Interviewer: A phenylalanine, the only aromatic residue at this site, sits on a strand of the target, a pyocin S6 family toxin immunity protein from the Pseudomonas syringae group. The binder is a nanobody, and both chains are numbered sequentially, with no antibody numbering scheme.

The target sequence is MAERHRNTVEVIFLSISGFYSDSWDDSLQYEGDITQELEPGVLAAMGWASMQHVPPDEHILTADQVKAVMKILGDPVRNDLVYYIGASVKRIPLPS

The starting nanobody is QVQLQESGGGSVQPGGSLTLSCAASGYTKGILLMGWFRQAPGKENEGVAAIITNIGLTTYADSVKGRFTISRDNAKDTVYLRMNSLKPEDTAIYYCASLVFLSLRGEFQWYWGQGTQVTVSS

Predicted structure:
Amino acid sequence: MAERHRNTVEVIFLSISGFYSDSWDDSLQYEGDITQELEPGVLAAMGWASMQHVPPDEHILTADQVKAVMKILGDPVRNDLVYYIGASVKRIPLPS
Amino acid sequence: QVQLQESGGGSVQPGGSLTLSCAASGYTKGILLMGWFRQAPGKENEGVAAIITNIGLTTYADSVKGRFTISRDNAKDTVYLRMNSLKPEDTAIYYCASLVFLSLRGEFQWYWGQGTQVTVSS
Repeated sequence: MAERHRNTVEVIFLSISGFYSDSWDDSLQYEGDITQELEPGVLAAMGWASMQHVPPDEHILTADQVKAVMKILGDPVRNDLVYYIGASVKRIPLPS
Repeated sequence: QVQLQESGGGSVQPGGSLTLSCAASGYTKGILLMGWFRQAPGKENEGVAAIITNIGLTTYADSVKGRFTISRDNAKDTVYLRMNSLKPEDTAIYYCASLVFLSLRGEFQWYWGQGTQVTVSS
């Protein structure tokens, strides 16, 4: 079983988030979870050899990285956002 | 959809060894975790071992640590459970299970094999 937290398993995936670069509004403007299918491409775009090489902190994407990652995700680039990527944990209930 | 096929079950004497296999097919790109659960007669289903496929992290039930090893063949979407030093208490139906992210639906779903019997007795 994956790491336990009460009756759950924890799985790890990349997540990308976007916030306004020049605004009083600090709310989340973009959120994307990187599926396992897309993960190798996103890792390569970030220059990471594997999920185990993803640093623990969130990372700002460069303009080139945003273009590459958004192309993989099939989403438009928003030039009014700063994008961050990092490892994220999802807790999924164990099957009953 | 993911299909899971177990093999390798059987009968052994206490102290014996068996290796179970589970081959995944179908939408294997969405698989986040593969593992093994077991159900003994009169008991609830319990987790035995699992591997998180993208980081290779393995977990084990306390009752099997040091005796069982889960491994994955990255090229084949296949996991193995090597069971050593088997005890009568390990007798159960062993189910392969997989947690899958269904990206088109935005949902997580569990898939199960049909189970393979392991019997440890004199």

What surrounds that residue?

Designer: Target F13 follows V9, V11 and I12 on its strand. The site also includes a loop carrying T35, Q36 and E37, and a greasy stretch from I92 to P95. Every structure and outcome here is computed, and none is measured. Each mutant is compared with the parent sequence, the leading design at that point.

Interviewer: Binder L104, in CDR3, has no steady contact with the target. Does L104F leave binding intact?

Designer: No, it is predicted to impair binding severely. The mutant has no reliable docked position, and the contacts don't explain why.

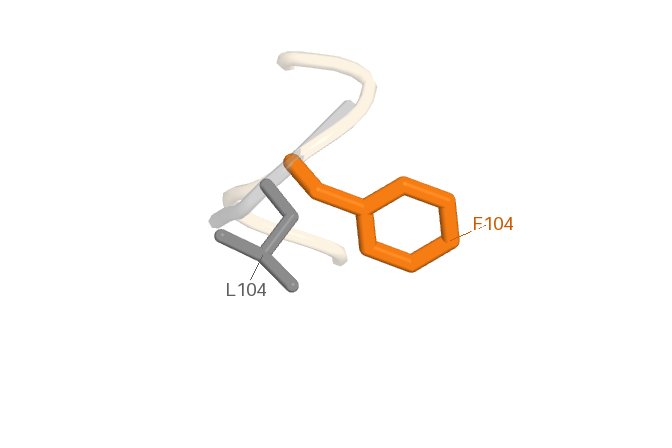
L104F overlaid on the parent's pose, with the old side chain gray and the new one orange; target residues, blue in these close-ups, are too distant to appear. The close-ups each come from a single predicted structure, whose polar contacts are dashed; the discussion ignores those that don't recur across predictions.

Interviewer: Binder F108, also in CDR3, rests against target I92. If the binder carried F108W, would binding get stronger?

Designer: No, it is expected to weaken greatly, and no dependable pose emerges. The larger ring may be hard to accommodate in this parent.

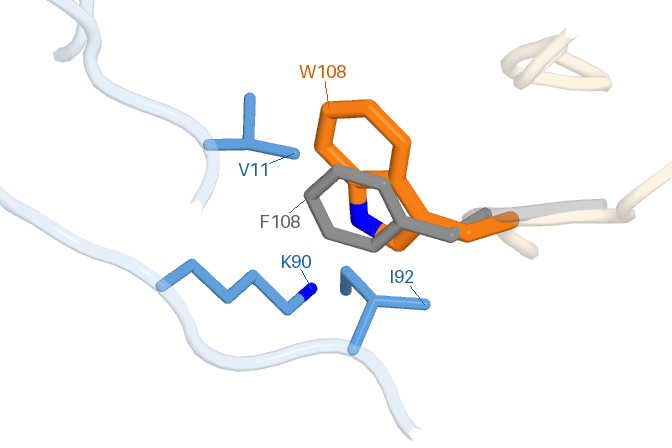
F108W with target V11, K90 and I92.

Interviewer: In CDR1, G30 grazes target Q36 and L33 leans on target V9. What happens with G30N and L33K, together with F108Y at the I92 contact?

Designer: Predicted binding deteriorates, and the binder's placement becomes uncertain. Bringing a charge and a hydroxyl to greasy contacts could be costly, but the three mutations can't be separated.

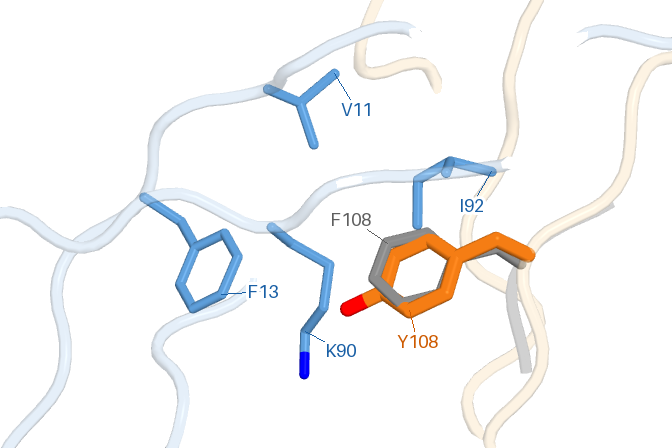
F108Y overlaid on the parent's pose, with target V11, F13, K90 and I92.

Interviewer: Binder I55, in CDR2, lies against target I12 and M51, and its backbone hydrogen-bonds to target Q52. Would I55M lose grip?

Designer: Yes, its modelled grip loosens, with no convincing pose. Methionine is also hydrophobic, so isoleucine's stiffer, branched shape may be what suits this spot.

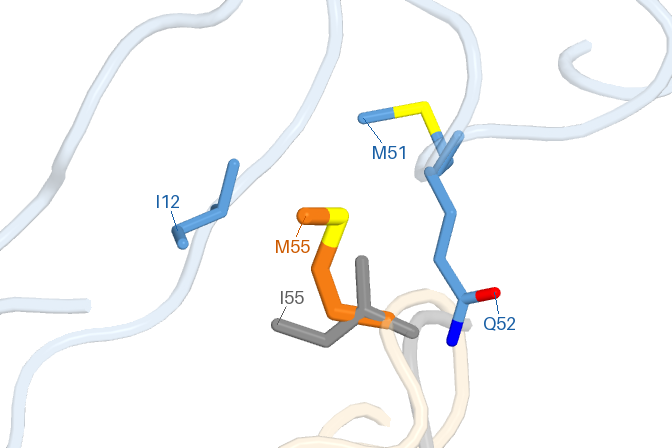
I55M with target I12, M51 and Q52.

Interviewer: Binder S103, in CDR3, only brushes target T35. Does S103Q leave binding intact?

Designer: No, it impairs predicted binding, and the complex is poorly defined. Such a faint contact offers little explanation.

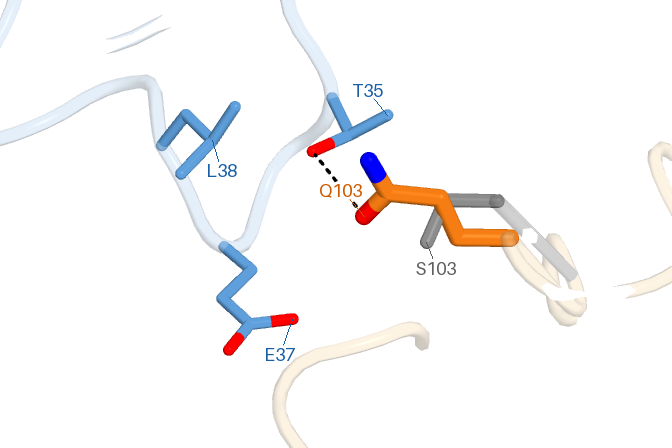
S103Q with target T35, E37 and L38.

Interviewer: Binder I52, in CDR2, hardly reaches target E10. Would I52Q make binding stronger?

Designer: Yes, it is predicted to get stronger. The glutamine lies against target V11 and hydrogen-bonds to the backbone of I12. Its amide probably satisfies an exposed strand backbone, which isoleucine's side chain cannot do. Elsewhere, binder F37 meets target L94, F101 meets F13, and L104 pairs backbone to backbone with D33. I52Q joins the parent sequence.

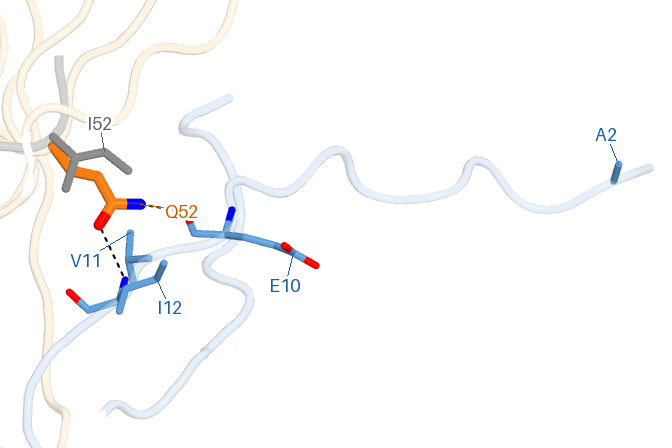
I52Q with target A2, E10, V11 and I12.

Interviewer: Binder Y27 hydrogen-bonds to target E37, L57 skims I12, and F101 covers F13 and T35. What happens with Y27L, L57H and F101G?

Designer: Binding probably deteriorates in the model. None of the new residues holds a steady contact. Binder L104 and R105 also lose their hydrogen bonds to target D33 and E31, and F108 leaves F13. Removing the ring at 101 may unsettle CDR3, though losing the tyrosine's bond could matter too.

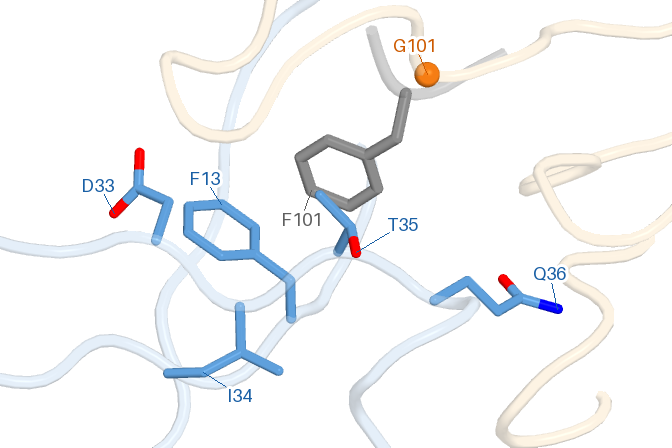
F101G with target F13, D33, I34, T35 and Q36.

Interviewer: Binder K29 sits against target E37, their backbones hydrogen-bonded. F101 covers F13 and T35, while L104 bonds to D33 and touches L73. Would a mutant with K29A, F101L and L104F lose grip?

Designer: No, its predicted grip tightens greatly, and all three enter the parent sequence. A29 keeps both kinds of contact with E37, so the lysine's charge seems dispensable. L101 reaches target D33 as well as F13 and T35. F104 has no steady contact, and binder R105 loses its bond to E31. Leucine may fit better at 101, but no single mutation can take the credit. L104F, so costly alone in the starting design, is at least tolerated in this company.

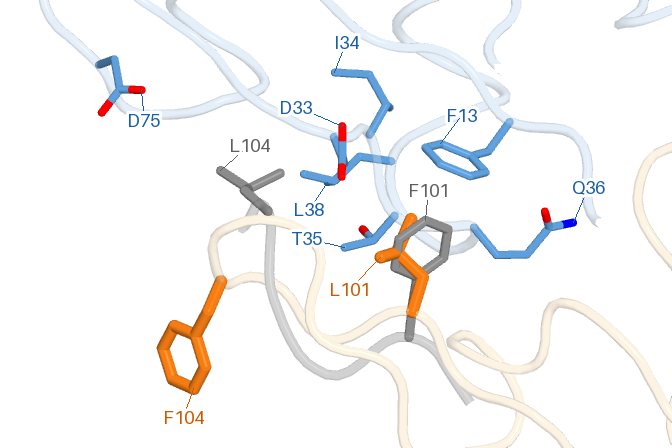
L104F and F101L with target F13, D33, I34, T35, Q36, L38 and D75.

Interviewer: Binder L33 now just brushes target V9 and V11, L99 rests on I92, and S103 grazes T35. Do L33T, L99G and S103G leave binding intact?

Designer: No, the predicted damage is large. T33 settles against V11 and G103 pairs with the backbone of D33, but G99 loses I92. Binder L101 also leaves T35, and F108 leaves F13. Lost hydrophobic cover and a floppier CDR3, with its added glycines, are plausible causes.

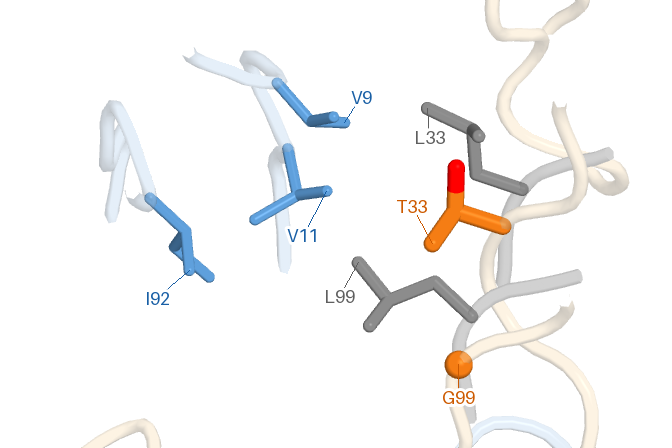
L33T and L99G with target V9, V11 and I92.

Interviewer: Binder L99 rests on target I92, L102 is just within reach of T35, and G106 skims D33 and K90. Would L99S, L102I and G106A strengthen binding?

Designer: No, computed binding weakens sharply. S99 hardly reaches I92 and I102 has no steady partner, although A106 touches K90 and bonds to D33 through its backbone. Binder L101 loses T35, F108 loses K90, and W110 loses its bond to P93. This again suggests that position 99 needs a greasy side chain, though it hasn't been changed alone.

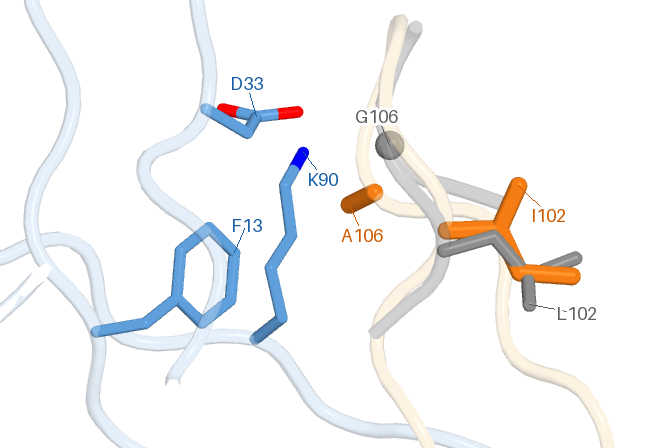
G106A and L102I with target F13, D33 and K90.

Interviewer: In this parent, binder F108 contacts target F13, K90 and I92. What happens with F108W here?

Designer: Predicted binding stays about level, so the parent keeps phenylalanine. Tryptophan retains those contacts and adds V11, while binder L101 loses F13, perhaps an even trade. The same mutation fared very badly in the starting design, so room for the larger ring seems to depend on the rest of the binder.

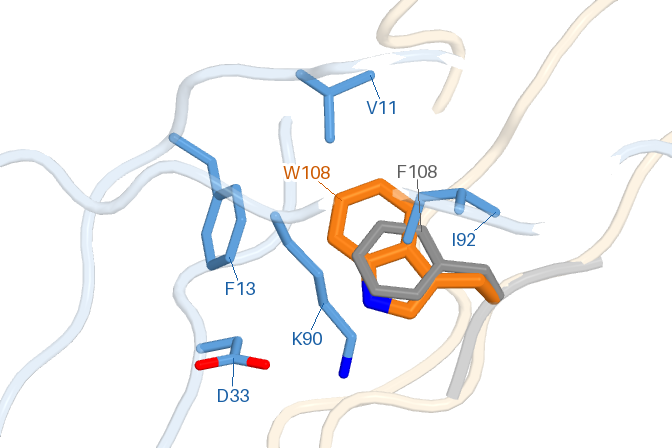
F108W with target V11, F13, D33, K90 and I92.

Interviewer: Would F108A, at that same contact with target F13, K90 and I92, lose grip?

Designer: Yes, its modelled grip loosens drastically, leaving no trustworthy pose. A methyl group presumably cannot cover the patch that either ring spans.

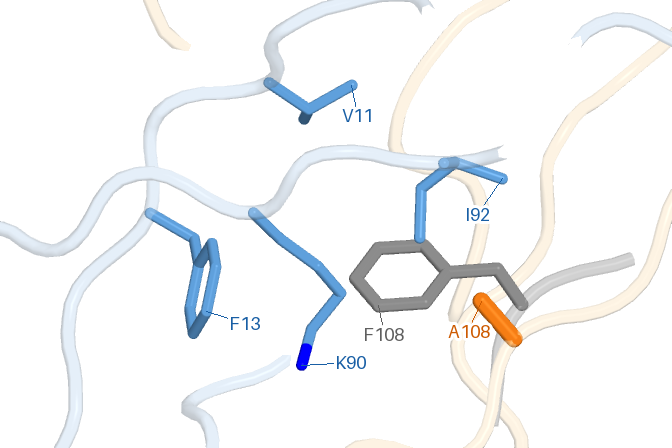
F108A with target V11, F13, K90 and I92.

Interviewer: Binder G106 makes only glancing contact with target D33 and K90. Does G106R leave binding intact?

Designer: No, it is predicted to impair binding badly. The arginine forms salt bridges with target E31 and D33, but it also approaches the positive K90, and binder L101 loses F13. Repulsion or a distorted loop may outweigh the new charge pairs.

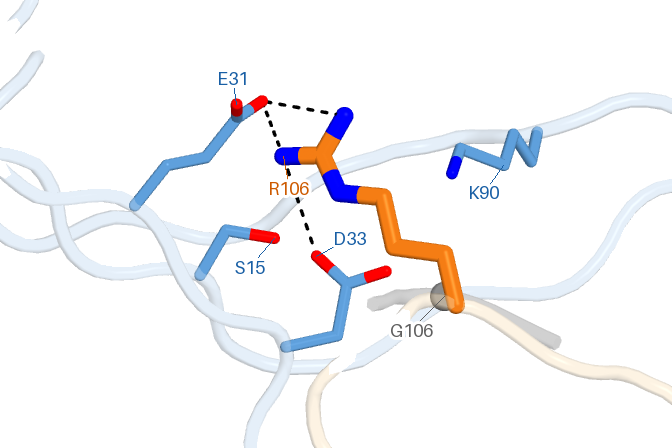
G106R with target S15, E31, D33 and K90.

Interviewer: Binder Y27 bonds to target E37, G106 skims D33 and K90, and F108 covers F13, K90 and I92. Would Y27T, G106Y and F108Y strengthen binding?

Designer: No, it is expected to weaken greatly, with no settled pose. Threonine may be too short to reach E37, and the new tyrosines may crowd CDR3. Their separate effects are unknown.

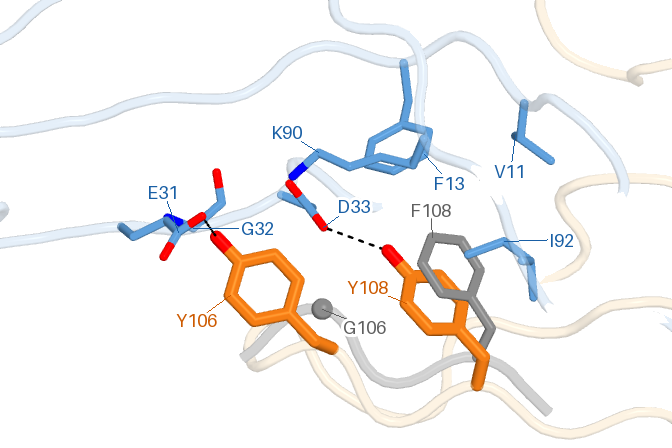
F108Y and G106Y with target V11, F13, E31, G32, D33, K90 and I92.

Interviewer: Binder N54, in CDR2, hydrogen-bonds to target E39 and the backbone of I12, and touches M51. What happens with N54R?

Designer: Binding probably deteriorates in the model. Arginine makes a salt bridge with E39 and bonds to the backbone of Q36, but gives up I12 and M51. Binder Y27 gains packing against E37 while A29 loses it. The short amide seems better placed to link the target's strand and helix.

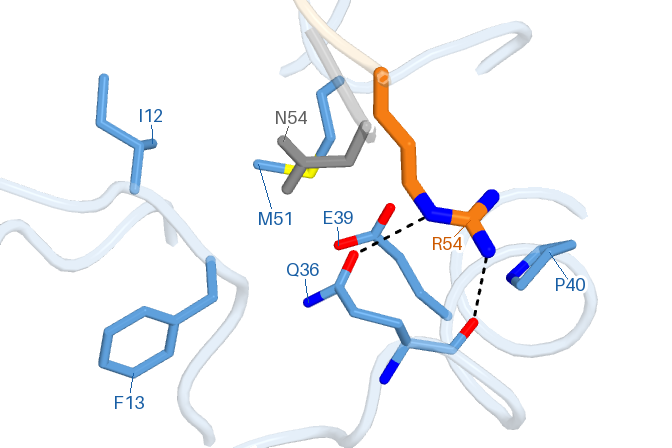
N54R with target I12, F13, Q36, E39, P40 and M51.

Interviewer: Binder G30 grazes target Q36 and L102 grazes T35. W110 lies across V9, L94 and P95 and bonds to the backbone of P93. Would G30T, L102Q and W110M lose grip?

Designer: Yes, the predicted grip is far looser, and no clear pose remains. I suspect W110M most, since methionine lacks both the broad ring and its hydrogen-bond donor, but the other mutations may contribute.

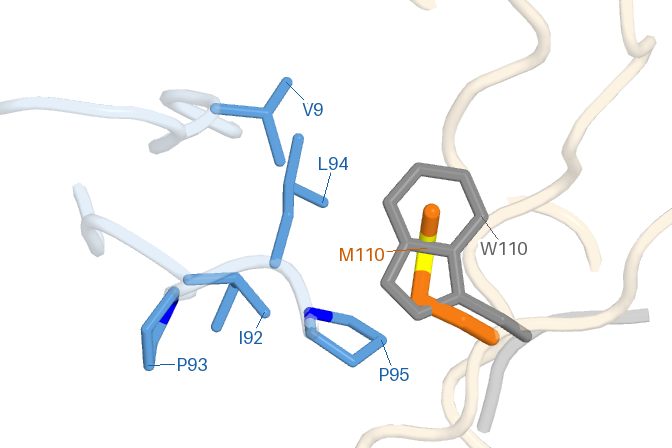
W110M with target V9, I92, P93, L94 and P95.

Interviewer: Binder L32, in CDR1, sits against target V11. Does L32P leave binding intact?

Designer: No, predicted binding suffers heavily. Proline still touches V11 and adds Q36, while binder L101 loses F13. Those contacts hardly account for so large a drop, but proline's rigid backbone might reshape CDR1.

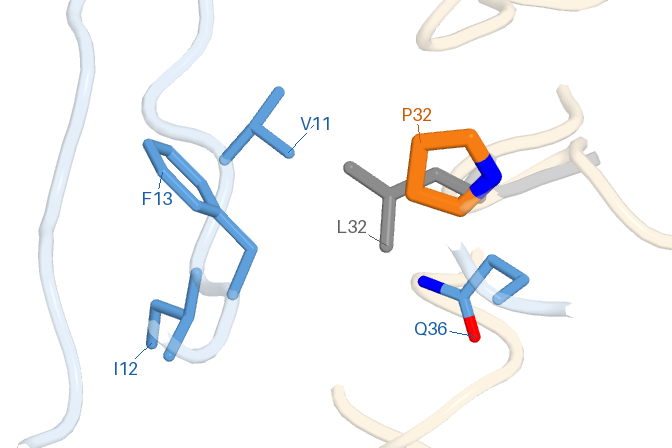
L32P with target V11, I12, F13 and Q36.

Interviewer: Back at binder G106, lightly touching target D33 and K90, would G106K strengthen binding?

Designer: No, computed binding weakens steeply, and the lysine finds no steady partner. Alanine, arginine, tyrosine and lysine here all appear in much poorer mutants, although only arginine and lysine come alone. That suggests the loop needs glycine's smallness or backbone freedom.

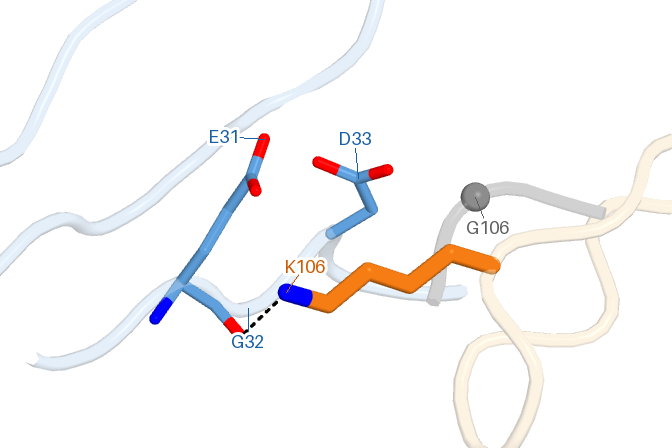
G106K with target E31, G32 and D33.

Interviewer: Which design comes out best overall, and what does this target want?

Designer: The best carries K29A, I52Q, F101L and L104F. It is predicted to bind far better than the start, with moderate confidence in its interface.

Its sequence is QVQLQESGGGSVQPGGSLTLSCAASGYTAGILLMGWFRQAPGKENEGVAAIQTNIGLTTYADSVKGRFTISRDNAKDTVYLRMNSLKPEDTAIYYCASLVLLSFRGEFQWYWGQGTQVTVSS

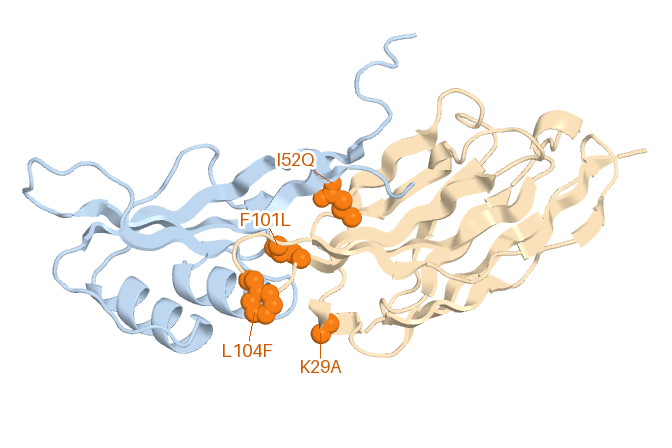
The whole final complex, with the target pale blue, the binder pale orange, and side chains that differ from the start as orange spheres.

Designer: The predictions favor amides in CDR2, with binder Q52 bonding to the backbone of target E10 and I12, and binder N54 to I12 and E39. Beside them, they favor branched, hydrophobic I55 against target I12 and M51. In CDR1, L32 covers target V11, while Y27 and the backbone of A29 hold E37.

In CDR3, they favor a large aromatic at 108 over target F13, K90 and I92, with glycine at 106. Less directly, they support leucines at 99 and 101 against target I92 and F13, and W110 along P93 to P95, where framework F37 and W112 also sit.

They disfavor stripping those hydrophobic side chains, proline at 32, and long positive residues at 54 or 106, even where a salt bridge forms. Larger rings at 104 and 108 need judging afresh in each parent sequence.